# Minibinder edits against Peptidase E

The target was Peptidase E from the Patescibacteria group.

Target sequence: MSYNIYLSGGGSSQDTYQLDDIFLNSIGKRLLYIPVGLKRSFAGYDDCVKWFTDMVSSHNISKEVSVWINLKDKAKELKISNFDAVYMGGASDTLRLHNMLHKFNFYPQLRSFSKDGGIIYGGSGGASVMGRTINYDQLDKRQLTVTETAADLCGGYSIFTHLNDKNQEIIERLEEGNVIAIPEGGGCLLDGEGKNVLYKGVSPAIMATSLSKINLGNNQVYSMIR

Starting binder sequence: MVKLKEIEELDSVDDAVEFIYRMLKGYLGENIKITVIVDSGEKSLKLEAENDEAESELKKFLKRLEKAFKGAKKLKVEIEAEIKNSS

Folding the sequences together gives this model.
Amino acid sequence: MSYNIYLSGGGSSQDTYQLDDIFLNSIGKRLLYIPVGLKRSFAGYDDCVKWFTDMVSSHNISKEVSVWINLKDKAKELKISNFDAVYMGGASDTLRLHNMLHKFNFYPQLRSFSKDGGIIYGGSGGASVMGRTINYDQLDKRQLTVTETAADLCGGYSIFTHLNDKNQEIIERLEEGNVIAIPEGGGCLLDGEGKNVLYKGVSPAIMATSLSKINLGNNQVYSMIR
Amino acid sequence: MVKLKEIEELDSVDDAVEFIYRMLKGYLGENIKITVIVDSGEKSLKLEAENDEAESELKKFLKRLEKAFKGAKKLKVEIEAEIKNSS
Repeated sequence: MSYNIYLSGGGSSQDTYQLDDIFLNSIGKRLLYIPVGLKRSFAGYDDCVKWFTDMVSSHNISKEVSVWINLKDKAKELKISNFDAVYMGGASDTLRLHNMLHKFNFYPQLRSFSKDGGIIYGGSGGASVMGRTINYDQLDKRQLTVTETAADLCGGYSIFTHLNDKNQEIIERLEEGNVIAIPEGGGCLLDGEGKNVLYKGVSPAIMATSLSKINLGNNQVYSMIR
Repeated sequence: MVKLKEIEELDSVDDAVEFIYRMLKGYLGENIKITVIVDSGEKSLKLEAENDEAESELKKFLKRLEKAFKGAKKLKVEIEAEIKNSS
């Protein structure tokens, strides 16, 4: 079973080490890092390239890394297909990341890349935009009058991250629909058909539909009901 | 070893300077070999620098860019870097 969609619930590079190791050992040499969800005022904006390359190097793996700090004109030439994998990092504002990907027509490009077997990793806000819909920053509690369509790379599920004991009610306040909620340090791997999820993590993730709510356990595979 | 490679088209010299700085800032003071090329179609400037000299040479280069490409509306910037991480 081939997994091409990687979803991190967030945390430091130490918290996500296992998922990152699986990802980096599963991809080819050409790796694209997309940090566009970071604001200039946010810590790590100026150092995001070093942070990313240090993370890659800590796995004793050689990669040829490209970094797209803006997306203008990148999608026009289908330039994502020049890479073996895409890594969308955490966002200081998930709405900012969503709006940039939407504005520059990246969602169709990501869907095509995934369909062709390209490997896509999203961490935190980067994972959220990979779901069917985006329902803004689940920790910010902003009122959203319209749920917007996102990349839809996850079998019709929406993705929530930073799950903990204090924020599980967020799942109940979202528009009805299927959701996967992932704690920090947890990682979900989805196959290219969006039918199965493999979970890696100490704390369980939650996979919820209108009919059921299932805890995802470490190293277990689950069928994703649509 | 990580090899950083990127090519970007930018609308101003200010954007080019910011792009170059953001891509390389974190490596200054490390074991690094950098190549930066900026091309307007009519003229080109190139930097090659490594290790202890990279920071001072990069700063000089960015000042040269601001002067040489003042008013330029389309700049192609190529960056290559080889980073030897200490672990």

Every structure and every effect on binding described here was computed, not measured.

1. L10->M changed a residue in the binder's first strand that only grazed target N70. Carrying this edit, the binder was predicted to attach less firmly than the starting design, which remained the template (the best design so far). The variant could not be placed reliably on the target, and the faint original contact did not explain the loss.

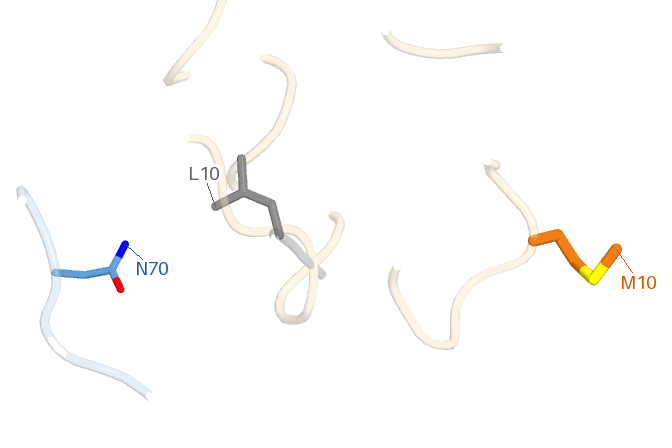
L10->M overlaid on the template's pose near target N70, with the old side chain in gray, the new one in orange and the target in blue. Only one of the repeated predictions is pictured each time, with dashes for its possible hydrogen bonds; the discussion ignores those that don't recur across predictions.

2. E6->K + E18->P replaced two binder glutamates. E6, in the first strand, hydrogen-bonded to target W68 and formed a salt bridge with target K74, while E18, in the first helix, paired with target R40. Predicted binding worsened, and no dependable pose emerged. Lysine may have been repelled by target K74, and proline may have distorted the helix, but their effects could not be separated.

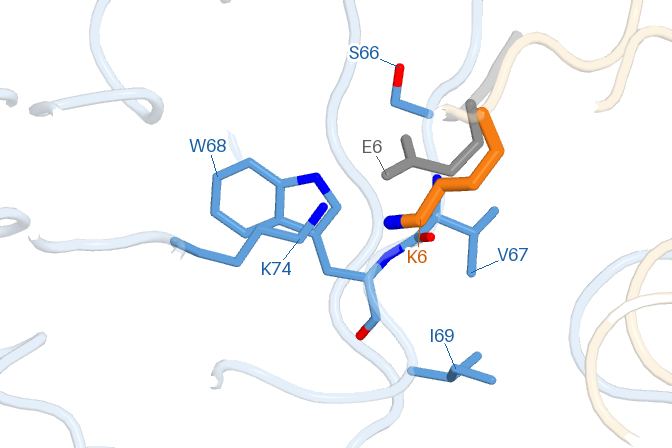
E6->K overlaid on the template's pose, with target S66, V67, W68, I69 and K74.

3. G26->T added a side chain where the binder's first helix just brushed target K50. With this edit, engagement with the target was expected to be impaired. The binding mode became uncertain. A beta-branched residue may have suited the helix poorly or crowded its approach to the target.

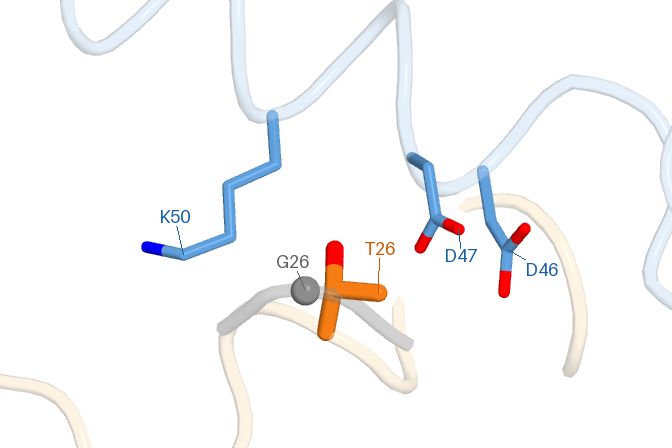
G26->T beside target D46, D47 and K50.

4. D11->N + R22->Q removed two charges from the binder. Loop residue D11 had formed a salt bridge with target K72. R22, in the first helix, had hydrogen-bonded to the backbone and side chain of target Y45 and rested against target Y45 and I69. The computed effect on binding was unfavorable, and the variant had no trustworthy pose. Losing the charge pair or the long reach of arginine could have been responsible.

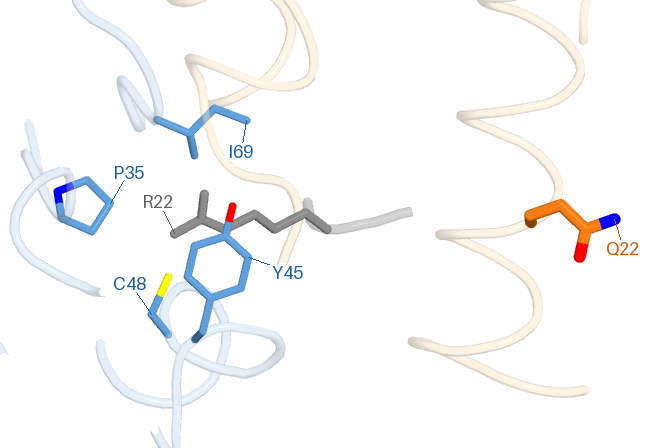
R22->Q overlaid on the template's pose, with target P35, Y45, C48 and I69.

5. K76->R altered a residue in the binder's fourth strand that had no lasting contact with the target. The binding prediction was a gain, and this variant became the template. R76 made no steady contact either, but the first strand gained backbone hydrogen bonds from binder M1 to target K63 and from binder K5 to target V67, and binder K3 settled against target E64. Binder K5 lost its hydrogen bond to target S66, and binder E6 and E18 lost their salt bridges to target K74 and R40. The benefit was probably indirect, with fuller strand pairing outweighing those losses.

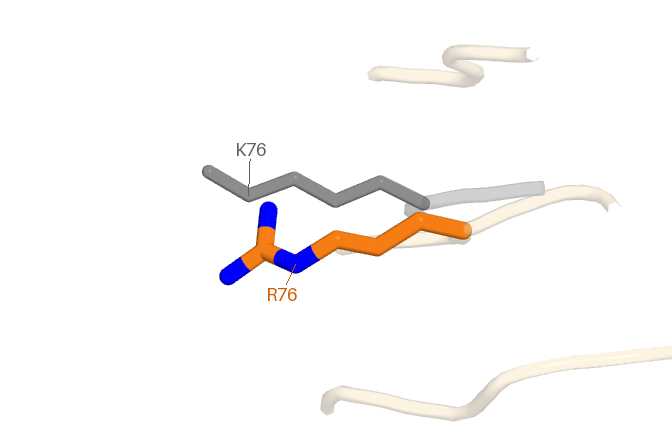
K76->R, with no target residue near enough to draw.

6. L10->M was tried on the new template, where binder L10 had no consistent target contact. This variant was predicted to bind worse and was dropped. M10 also found no steady partner. Binder E6 regained its salt bridge to target K74, and binder M23 and Y27 picked up packing with target V67 and V49, respectively. However, both backbone bonds gained in step 5 disappeared, along with the packing of binder E6 against target V67. This again suggested that strand pairing mattered more than scattered side-chain contacts.

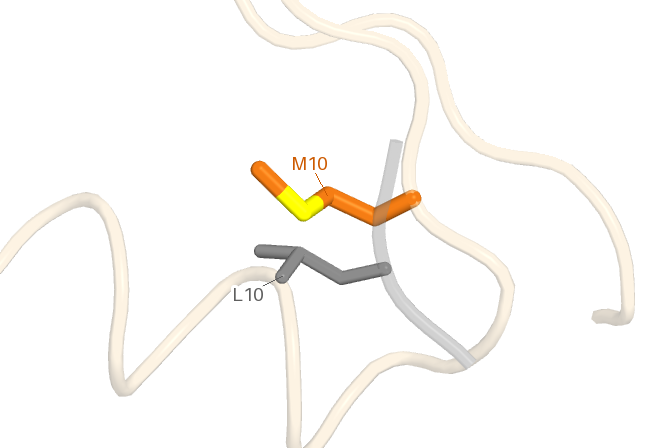
L10->M, with no target residue within drawing range.

7. M23->F + G26->S changed the binder's first helix, where M23 lay against target Y45 and D46 and G26 skimmed target K50. Carrying both edits, the binder was predicted to attach less firmly, so neither was kept. F23 touched target V49 instead, and S26 leaned on target K50. Binder M1 lost its backbone bond to target K63, and binder E6 came away from target V67. Extra bulk at either position may have shifted the binder enough to loosen its strand.

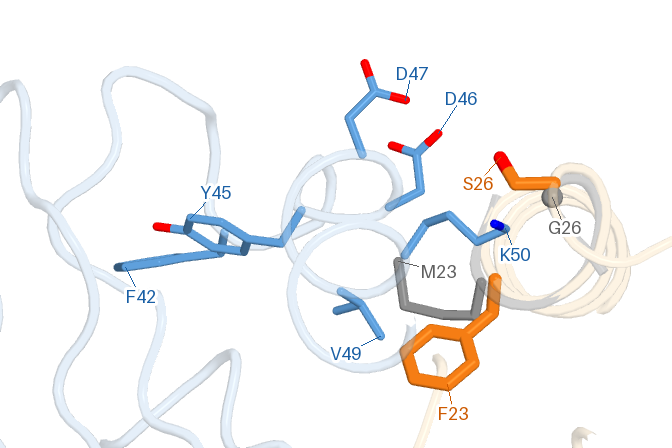
M23->F + G26->S among target F42, Y45, D46, D47, V49 and K50.

8. K5->L replaced a first-strand binder lysine that lay along target E64, formed a salt bridge with it, and paired through its backbone with target V65 and V67. Predicted binding worsened sharply, leaving no reliable pose. Leucine can make the same backbone bonds, so the likelier cause was the loss of a positive charge beside target E64, which may have helped hold the strands in register.

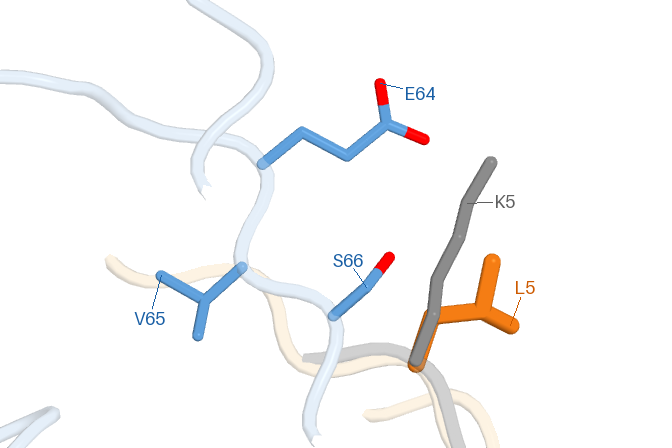
K5->L overlaid on the template's pose, with target E64, V65 and S66.

9. E30->D shortened a binder loop residue that formed a salt bridge with target K50. With this edit, engagement was expected to be severely impaired, and the complex could not be modelled with confidence. Aspartate keeps the charge but has less reach, which may have mattered in this particular template, although there were no contacts to confirm it.

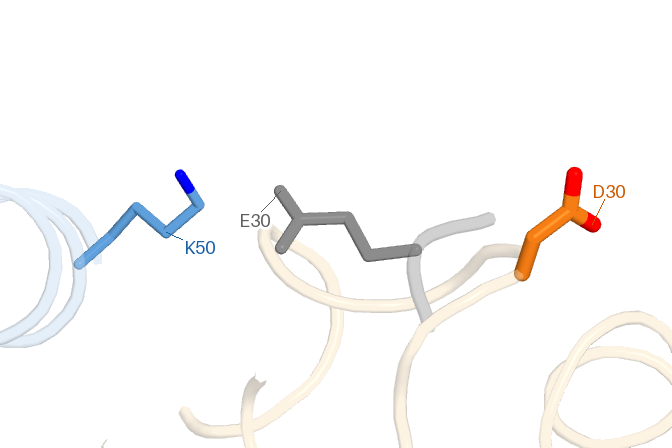
E30->D overlaid on the template's pose, next to target K50.

10. K3->E reversed a charge in the binder's first strand, where K3 made backbone bonds with target K63 and V65 and rested on target E64. The computed effect on binding was strongly unfavorable, with no convincing placement on the target. A carboxylate next to target E64 probably introduced repulsion just where the two strands paired.

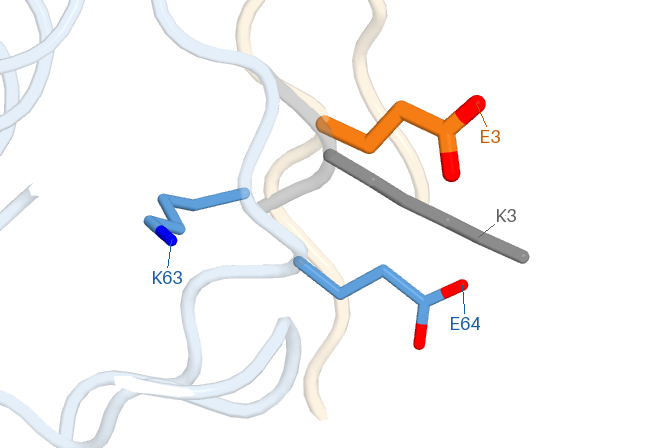
K3->E beside target K63 and E64.

11. N51->G removed the side chain of a binder loop residue with no persistent target contact. The binding prediction was a large gain, and the edit joined K76->R in the template. G51 did not engage the target either, and the new contact was elsewhere, between binder I83 in the fourth strand and target T53. That alone hardly explained the size of the gain. Glycine may have eased a turn and let the fold sit better against the target.

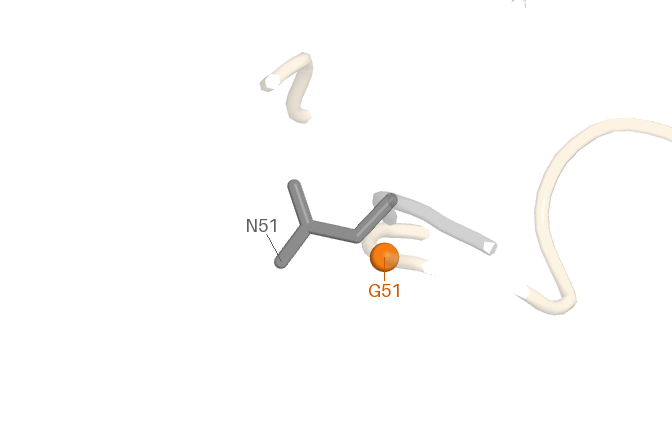
N51->G, with no target residue close enough to show.

12. L4->A + E6->K changed two residues in the binder's first strand, which touched target V49 and V67, respectively. This variant was predicted to bind far worse, and its pose was unresolved. Alanine may have left a hydrophobic gap, and lysine may have been poorly tolerated near target K74. As in step 2, E6->K came with another edit, so its own share was unknown.

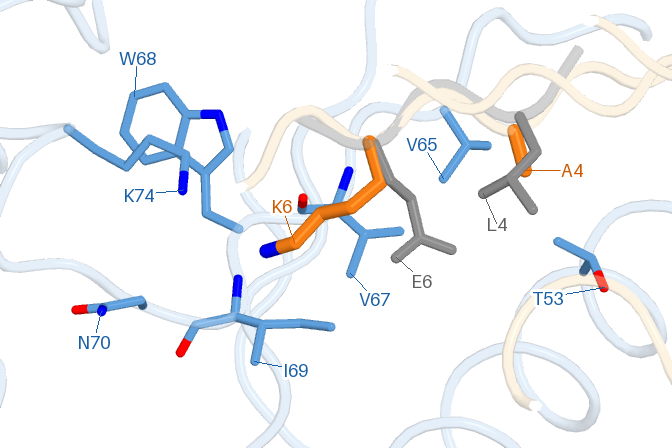
L4->A + E6->K overlaid on the template's pose, with target T53, V65, V67, W68, I69, N70 and K74.

13. E6->I + E30->D changed binder E6, which lay against target V67, and binder E30, which paired with target K50 but also sat near the like charge of target D54. Carrying both, the binder was predicted to attach more firmly, and the pair entered the template. I6 kept the contact with target V67, while D30 had no steady partner. In the helix, binder E18 and M23 gained packing with target A43, binder E18 and R22 left target F42, and binder K25 lost a salt bridge to target D46. Isoleucine favors strands and plausibly suited the neighboring valine, while aspartate shed a repulsion along with an attraction. E30->D alone had fared very badly in step 9, so its effect appeared to depend on context, and neither edit could be credited separately.

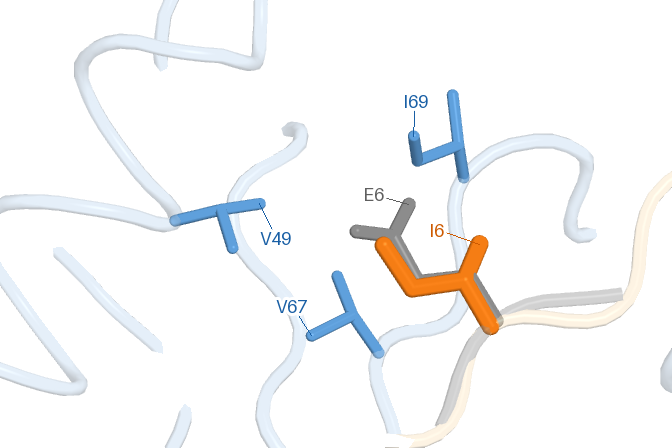
E6->I with target V49, V67 and I69.

14. K3->R returned to the binder residue that paired with the backbone of target K63 and V65 and lay on target E64. Predicted binding held about steady, and the template kept lysine. R3 made the same contacts. Together with step 10, this suggested that either long, positive side chain suited the position.

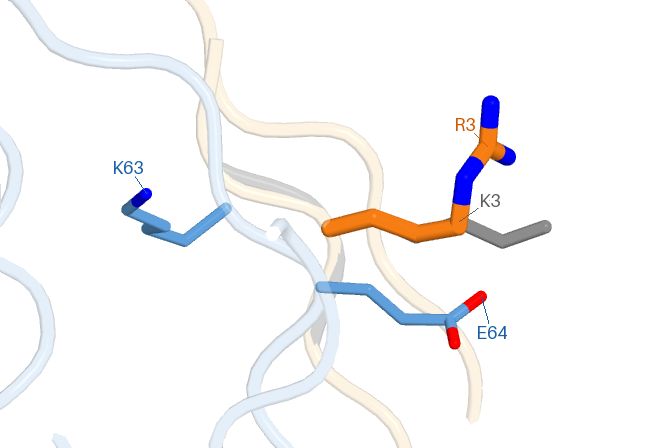
K3->R beside target K63 and E64.

15. M23->Q put a polar side chain in the binder's first helix, where methionine touched target A43, Y45, D46 and V49. With this edit, engagement was expected to be roughly preserved, and the template kept methionine. Q23 still touched target D46 and hydrogen-bonded to the backbone of target A43, which may have offset the lost packing.

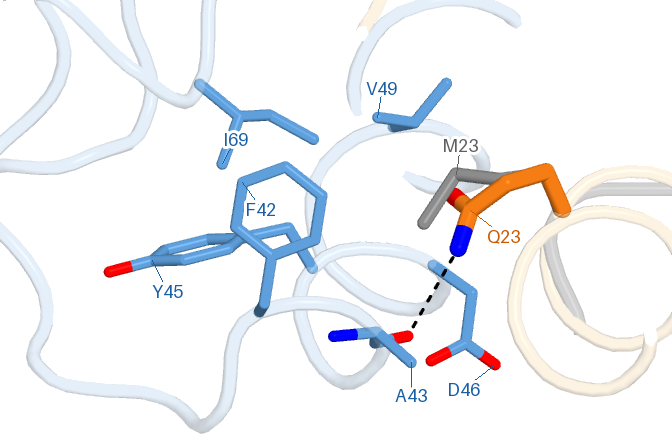
M23->Q among target F42, A43, Y45, D46, V49 and I69.

The best design was the template from step 13, carrying E6->I + E30->D + N51->G + K76->R. It was predicted to bind far better than the starting design, and its interface was modelled with confidence.

Final binder sequence: MVKLKIIEELDSVDDAVEFIYRMLKGYLGDNIKITVIVDSGEKSLKLEAEGDEAESELKKFLKRLEKAFKGAKKLRVEIEAEIKNSS

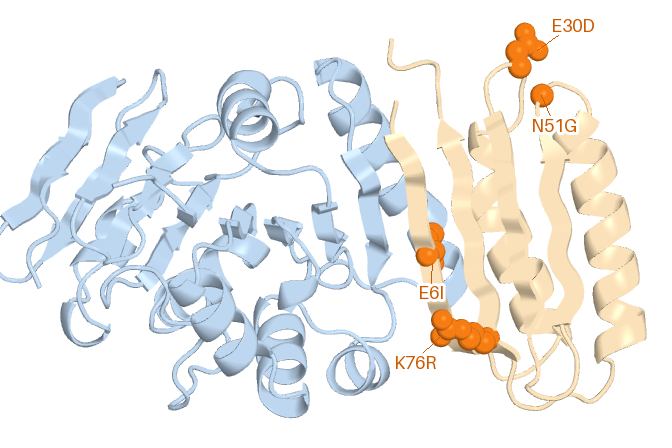
The whole final complex, with the target in pale blue, the binder in pale orange and the side chains that differ from the start as orange spheres.

The predictions favored a binder whose first strand paired with the backbone of target K63, V65 and V67 through binder M1, K3 and K5. Long, positive side chains suited the area beside target E64: lysine or arginine at binder position 3, and lysine at 5. Hydrophobic binder V2, L4 and I6 covered target V49, T53, V56, V65 and V67, and binder E8 formed a salt bridge with target K74. On the binder's first helix, aromatic F19 met target F42, A43 and I69, positive R22 paired with target D46, and Y27 hydrogen-bonded to target V49 and T53. Binder position 23 accepted methionine or glutamine. Away from the interface, glycine at binder position 51 and arginine at 76 were favored, apparently for indirect reasons.

The binder changes that the predictions disfavored were an acidic residue at 3, leucine in place of the charge at 5, methionine at 10 and threonine at 26. Lysine at 6, alanine at 4, proline at 18, neutral residues at 11 and 22, and added bulk at both 23 and 26 lost only as parts of paired edits, so each is a less certain warning. Aspartate at 30 was accepted only with isoleucine at 6 and glycine at 51 also present.